# Reading a minibinder's interface with an Actinomycetes transposase

The surface this binder covers lies mostly along one long helix of a transposase from Actinomycetes, where nonpolar side chains mingle with charged and polar ones. The binder is an 84-residue minibinder with two helices joined by a loop. All structures and binding changes here come from computation, not from measurement.

Target, possibly a single domain of the protein: MGRRGYPPEFRRKVLDLVEAGRPVAEIAHDLGVSDQSIYTWRRQDRIDRGLEPGLTSGEKAELAQAKRRIAELETELRATQRAIELTREVVSPKGSTRPSK

Starting binder: EEEEEEEEEEEEEELEEFKEQLKAYKKRFRAERKIFEKAIAEARGKNPEDVKILKKMEKKYFKIFLKLIKILAEILKSFRKARR

Predicted structure:
């Protein structure tokens, strides 16, 4: 469980076993990881090595950081919009903008 | 093969979501800017002290929009590069 998922060194070891010809099911059973995880790591490794199209691990990390930043900005936008609405009610109530009334 | 096709479809769907999100923020930016311009013009004629408050709030608010548009544009640039 720990503070994070599988370390890069562990994932590399698993992929070395795949490349050496060990069946994925056997590796998954012996090391207590899912078949799906091993297939995912293998595809990402091939993308990182330029053998398949897709986002590299570095690009995916940048995307994740950008998504977190977008969420932060959206929260700030909503808070600022609310502050504007409250300030408009104080600064320019509808009644104060009707000179004939 | 199925895993590759599924992942590629997920990336294309995510790209389309970012494109739509960027369009939406640009459209919202233009619309809300016009609303603010009208509010400032009205305040200038009726409550001049309100102009300073509204301009300060406008600057803060639309700075956030510009940051969002910039990040989304950079994401789309990264996705186009990776689709080779």
């Amino acid at each position: 469980m720990g503070r994070r998922g599988y370390p890069p060194e562990f994932r590399r070891k698993v992929l070395d076993l795949v490349e050496a010809g060990r069946p994925v099911a056997e590796i998954a059973h012996d090391l207590g990881v899912s078949d799906q995880s091993i297939y995912t790591w293998r595809r990402q490794d091939r993308i990182d090595r330029g053998l398949e199209p897709g986002l590299t691990s570095g690009e995916k990390a940048e995307l994740a950081q950008a998504k977190r930043r977008i969420a932060e900005l959206e929260t700030e936008l909503r808070a600022t919009q609310r502050a504007i609405e409250l300030t408009r009610e104080v600064v320019s109530p509808k009644g104060s903008t009707r000179p004939s009334k | 093969e199925e895993e590759e096709e599924e992942e590629e479809e997920e990336e294309e769907e995510e790209l389309e979501e970012f494109k739509e999100q960027l369009k939406a923020y640009k459209k919202r930016f233009r619309a809300e800017r016009k609303i603010f311009e009208k509010a400032i013009a009205e305040a200038r004629g009726k409550n001049p002290e309100d102009v300073k408050i509204l301009k300060k709030m406008e600057k803060k608010y639309f700075k956030i929009f510009l940051k969002l548009i910039k990040i989304l544009a950079e994401i789309l640039k990264s996705f186009r590069k990776a689709r080779r």

Mutations are always in the binder. Each mutant is built on and compared with the baseline, the best design so far.

## Mutant 1

Q: Is the mutant with K to S at position 60, Y to H at 61 and I to W at 71 predicted to be better, worse or tied?

A: Worse. Binder S60 nearly loses touch with target T80. H61 keeps the tyrosine's packing on target L77, T80, Q81 and I84 and adds a hydrogen bond to T80. W71 trades target I70 for A66 while still touching R69. Reduced nonpolar packing may be the cost, but no single mutation can be blamed.

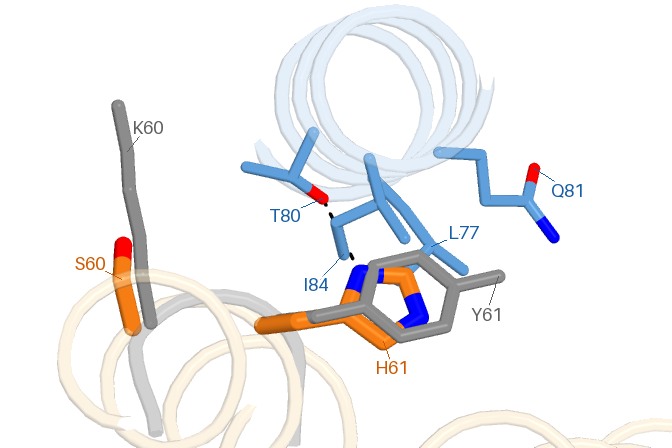
Y to H at 61 and K to S at 60 beside target L77, T80, Q81 and I84, with old side chains gray, new ones orange and target residues blue. Each close-up shows one of several predicted models, with close polar atoms joined by dashes; the text goes by what most predictions agree on, which may be fewer bonds.

## Mutant 2

Q: Is Y in place of L at position 68 likely to improve, impair or maintain binding?

A: It likely impairs binding severely. The leucine rests against target I70 and L73, whereas the tyrosine mutant cannot be placed on the target with confidence. A large ring with a polar tip may fit this nonpolar site poorly.

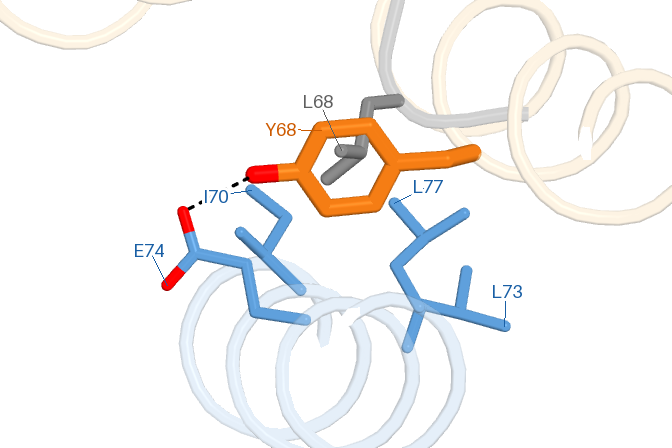
L to Y at 68, with target I70, L73, E74 and L77.

## Mutant 3

Q: Does L to M at position 68 give a stronger predicted binder than the baseline?

A: No, a weaker one. Methionine keeps target L73, leaves I70 and reaches E74 and L77. It is nonpolar too, so shape may matter: a flexible, unbranched chain could fill the site less snugly than leucine.

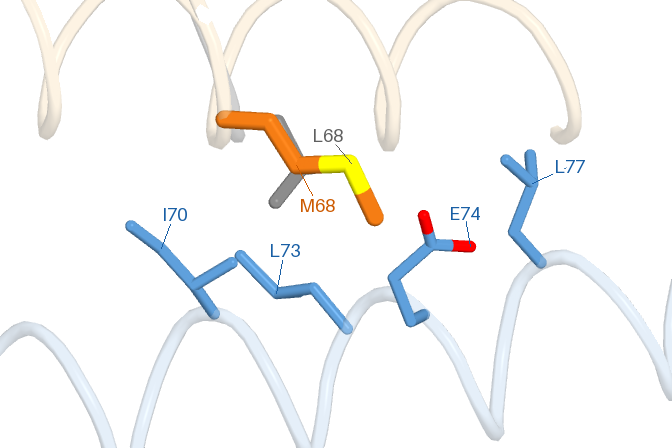
L to M at 68, with target I70, L73, E74 and L77.

## Mutant 4

Q: In the model, do E to D at position 7, E to H at 32 and I to Y at 35 tighten or loosen the complex?

A: Neither; it is about the same. The shorter D7 keeps a salt bridge to target R43 but loses the one to target K60. H32 hydrogen-bonds to target Q81, and Y35 packs against and hydrogen-bonds to target R88. These changes may cancel, or may each matter little.

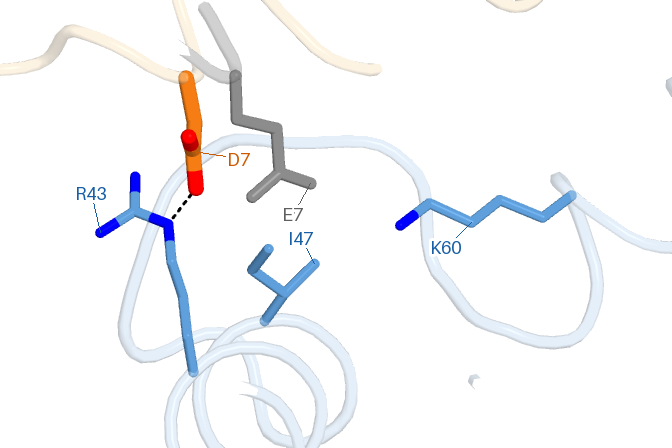
E to D at 7, with target R43, I47 and K60.

## Mutant 5

Q: Better, worse or tie: what is the prediction for S to M at position 78?

A: Far better. The serine has no lasting contact, but methionine reaches target L55, E59 and E62, and binder A82 now settles against target G54. The long nonpolar chain probably fills unused space, covering the leucine and the carbon stems of the glutamates. This mutant becomes the baseline.

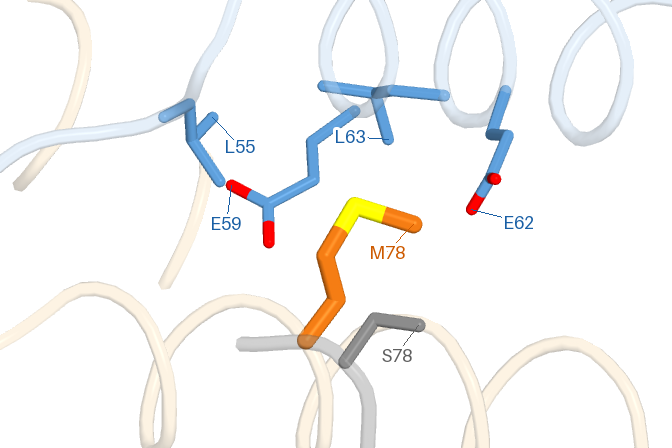
S to M at 78, with target L55, E59, E62 and L63.

## Mutant 6

Q: What are E to D at position 8, E to D at 14 and I to L at 53 likely to do to binding?

A: They likely maintain it. Though shorter, D8 and D14 preserve the salt bridges to target R43 and K67, respectively. L53 packs on target T87, which the isoleucine only grazes. The chemistry hardly changes, and the baseline stays.

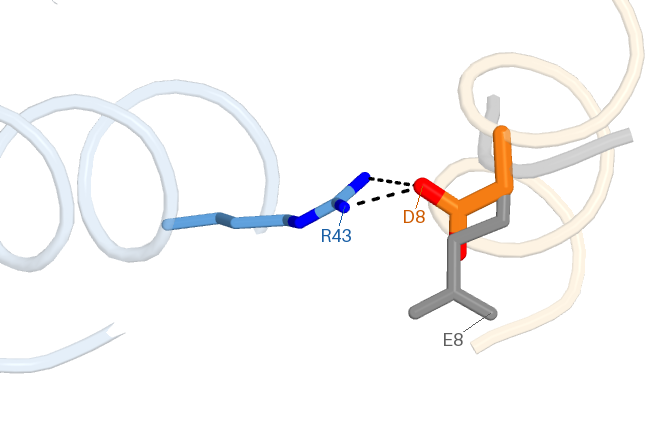
E to D at 8, with target R43.

## Mutant 7

Q: Is the mutant with E to A at position 4 a stronger predicted binder?

A: No, about equivalent. Alanine lies against target R43 as the glutamate does, so this contact seems to need neither length nor charge.

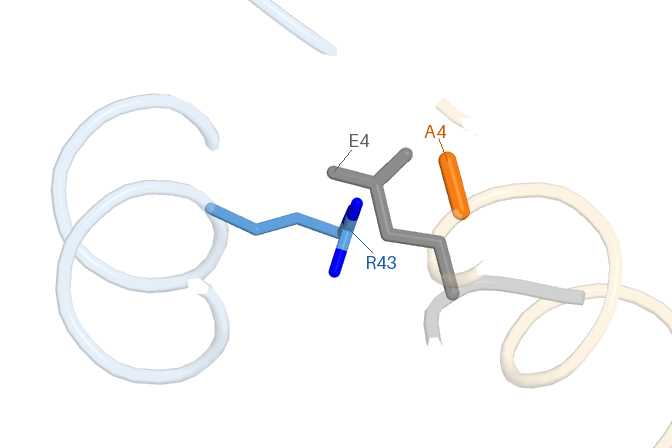
E to A at 4, with target R43.

## Mutant 8

Q: Do K to W at position 46, E to A at 58 and K to R at 81 tighten or loosen the modelled complex?

A: They tighten it. None of the old side chains holds a steady contact. W46, in the binder's loop, now covers target V91, S92 and P93, while A58 only brushes target I84 and R81 brushes target E59. Binder L54 gains target T87 and R88, though binder R28, F36 and K60 lose contacts. The broad tryptophan ring suits valine and proline and is a plausible cause, but it is not tested alone. All three mutations enter the baseline.

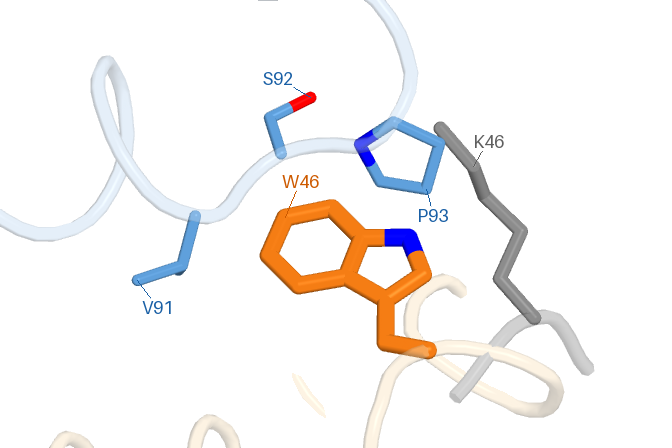
K to W at 46, with target V91, S92 and P93.

## Mutant 9

Q: Do I to F at position 53, M to L at 57 and R to Q at 84 rate as better, worse or a tie?

A: A predicted tie. F53 packs more fully on target T87, while L57 keeps target I84 but gives up A83 and T87. Q84 loses a faint contact with target P53. The ring may make up for the leucine's shorter reach.

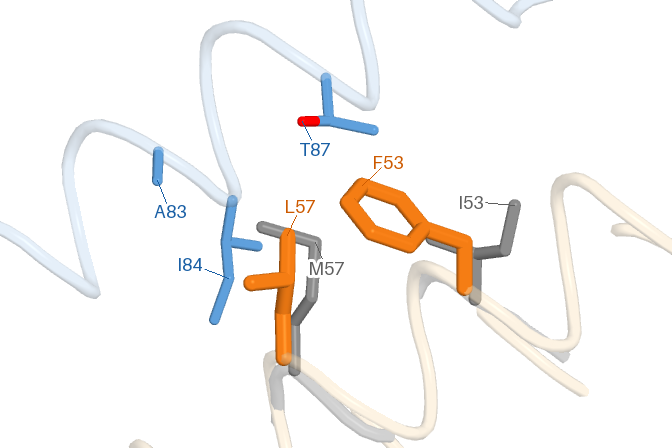
M to L at 57 and I to F at 53, with target A83, I84 and T87.

## Mutant 10

Q: Should we expect E to L at position 14, F to Y at 18 and L to I at 68 to improve, impair or maintain binding?

A: They likely maintain it. Binder positions 14 and 18 both let go of target K67, although Y18 stays on target L63. I68 touches target I70, L73 and E74, as the baseline leucine now does. Preserved nonpolar packing may be what counts.

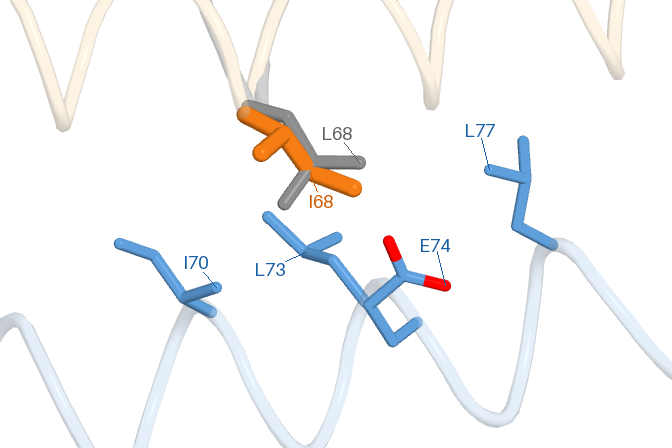
L to I at 68, with target I70, L73, E74 and L77.

## Mutant 11

Q: Is binding predicted to be stronger with A to F at position 58, K to L at 67 and R to Y at 81?

A: No, much the same. F58 packs on target I84, and Y81 makes no steady contact. L67 keeps target L73 while removing a positive charge near target R69. Added packing and less repulsion sound helpful, so the contacts do not readily explain the tie.

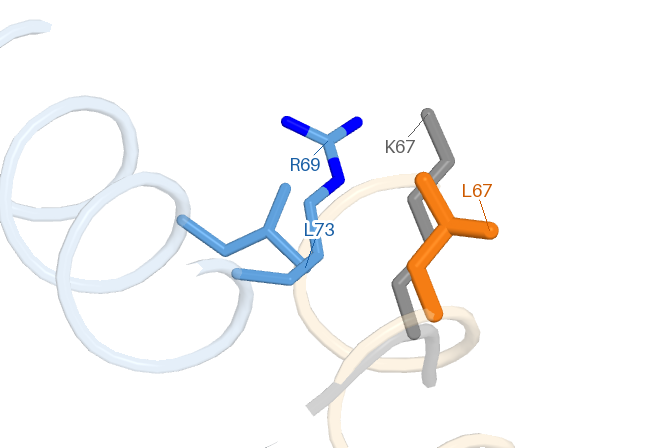
K to L at 67, with target R69 and L73.

## Mutant 12

Q: Is the modelled complex tighter or looser with E to Q at position 3, E to S at 32 and K to E at 67?

A: Neither. Positions 3 and 32 start with marginal contacts; Q3 still skims target Q36, and S32 loses target Q81. E67 keeps target L73 and ends the like-charge pairing with target R69, but forms no salt bridge. Charge at binder position 67 seems to matter little.

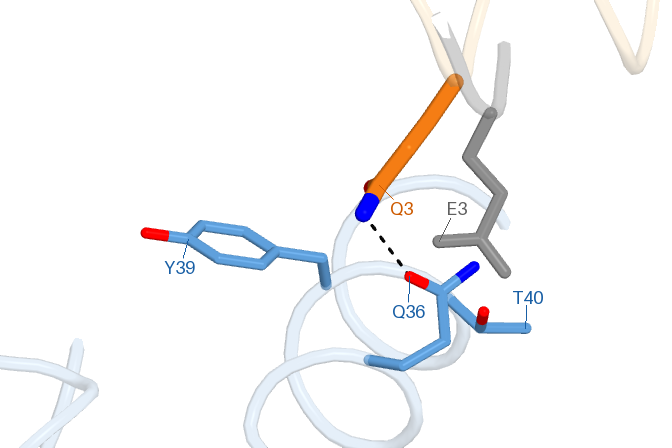
E to Q at 3, with target Q36, Y39 and T40.

## Mutant 13

Q: How does the model rate L to I at position 68 alone: better, worse or tie?

A: Tie. Isoleucine holds target L73 and E74, though here it slips off I70. Losing I70 is therefore unlikely to explain the methionine result by itself. A compact, branched, nonpolar side chain best fits all the results at this position.

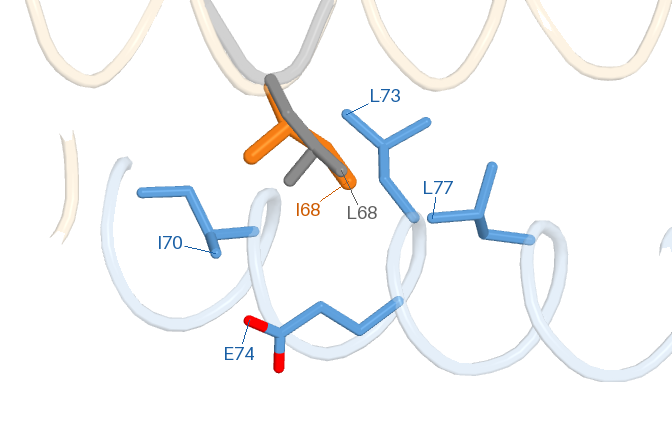
L to I at 68, with target I70, L73, E74 and L77.

## Mutant 14

Q: What is the likely effect on binding of K to E at position 60?

A: It likely maintains binding. The binder's lysine only skims target E76 and T80, and the glutamate has no steady partner. This position probably sits too far out for its charge to count.

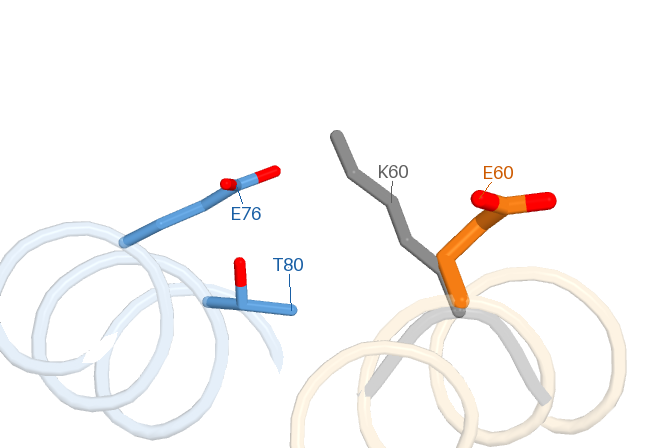
K to E at 60, with target E76 and T80.

## Mutant 15

Q: Does E to A at position 14 make a stronger predicted binder?

A: No, an equivalent one. Alanine removes the salt bridge to target K67 at no evident cost. Such pairs often contribute little when water can satisfy both charges.

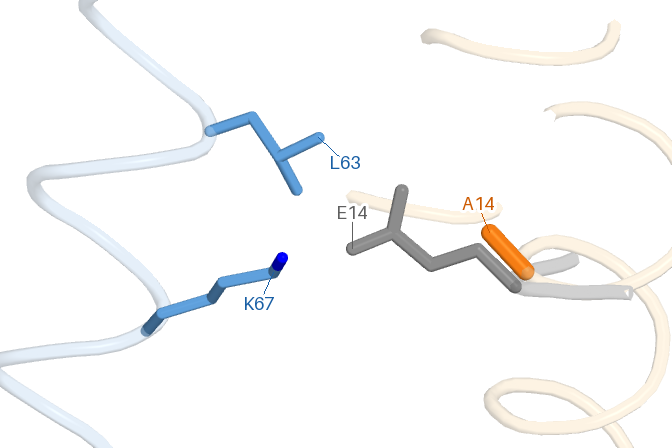
E to A at 14, with target L63 and K67.

## Mutant 16

Q: In the model, do E to D at position 32, I to S at 71 and A to E at 82 tighten or loosen the complex?

A: They loosen it. D32 loses a light touch on target Q81. S71 keeps target I70 but loses A66 and R69. Alanine 82 packs on target G54 and L55 and shares a backbone hydrogen bond with G54; E82 still touches and hydrogen-bonds to G54, but both it and binder M78 lose L55. Polar groups at two packing sites probably hurt, though their effects cannot be separated.

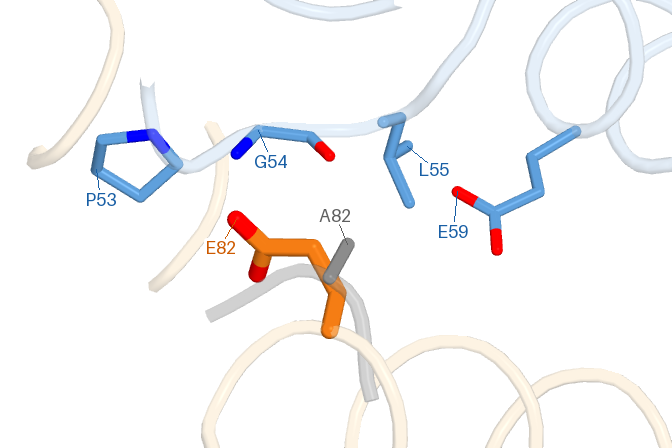
A to E at 82, with target P53, G54, L55 and E59.

## Mutant 17

Q: Is I to N at position 64 predicted to be better, worse or tied?

A: Tied. Isoleucine packs on target L73, E76 and L77. Asparagine keeps L73, loses L77 and hydrogen-bonds to E76, which may offset the lost packing.

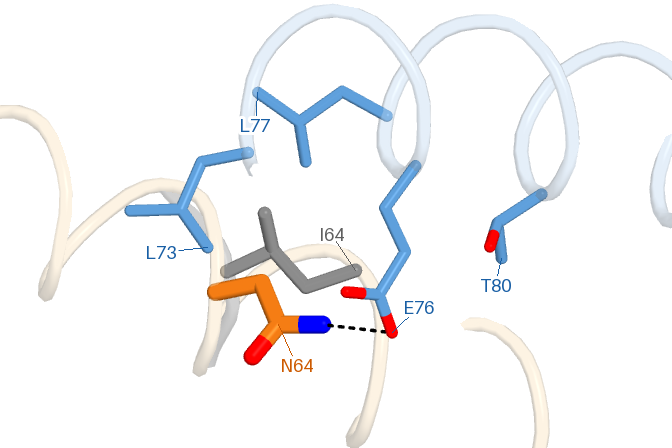
I to N at 64, with target L73, E76, L77 and T80.

## Mutant 18

Q: Are E to Q at position 7, A to E at 39 and L to M at 54 expected to improve, impair or maintain binding?

A: They likely maintain it. Q7 exchanges salt bridges to target R43 and K60 for a hydrogen bond to R43. E39 gains a salt bridge to target R88, and M54 adds target V91 to the leucine's contacts with T87 and R88. Gains at one end may balance losses at the other.

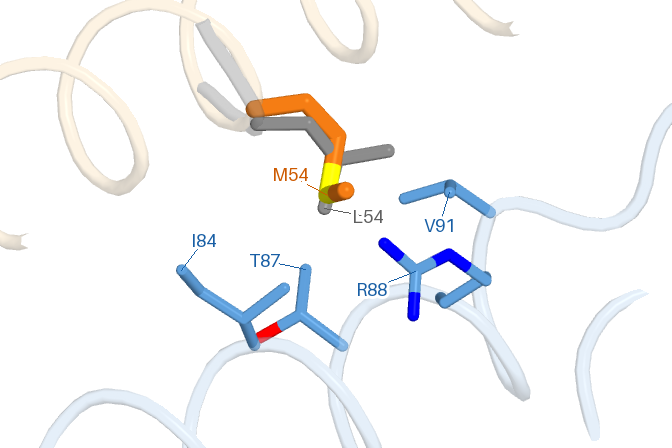
L to M at 54, with target I84, T87, R88 and V91.

## The best design

The best design is mutant 8, carrying S to M at position 78, K to W at 46, E to A at 58 and K to R at 81. Its modelled interface is confident, and it is predicted to bind far better than the starting binder.

Final sequence: EEEEEEEEEEEEEELEEFKEQLKAYKKRFRAERKIFEKAIAEARGWNPEDVKILKKMAKKYFKIFLKLIKILAEILKMFRRARR

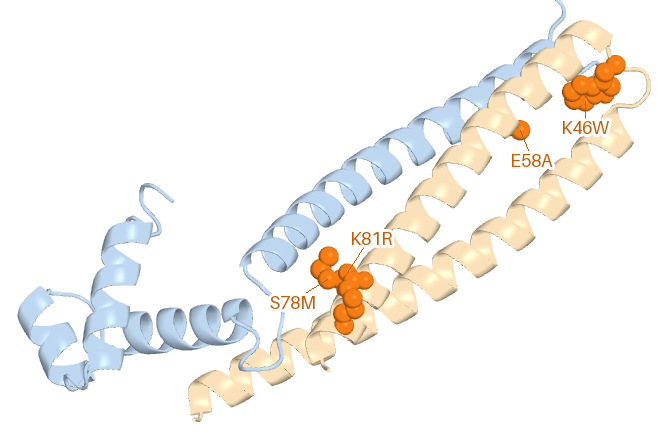
The final complex, with the target pale blue, the binder pale orange and side chains that differ from the start as orange spheres.

## What this target wants

The predictions favor nonpolar packing along the long helix and at both its ends. The clearest gain comes from a long nonpolar side chain, methionine, at binder position 78, against target L55, E59 and E62. In the middle, position 68 favors leucine or isoleucine near target I70 and L73; avoid methionine and especially tyrosine there.

Evidence from combined mutations is less certain. It favors tryptophan at binder position 46 over target V91 and P93, isoleucine at 71 and a small alanine at 82, and it cautions against serine or tryptophan at 71 and glutamate at 82. Binder Y61 spans target L77 to I84, while F65, L72, I75 and F79 extend the packing, though none is tested alone.

Binder positions 4, 14, 60 and 64 tolerate the single changes tried, and reshuffling peripheral salt bridges and hydrogen bonds brings no predicted gain. The models favor preserving the fit of the nonpolar core and covering unused surface at its ends.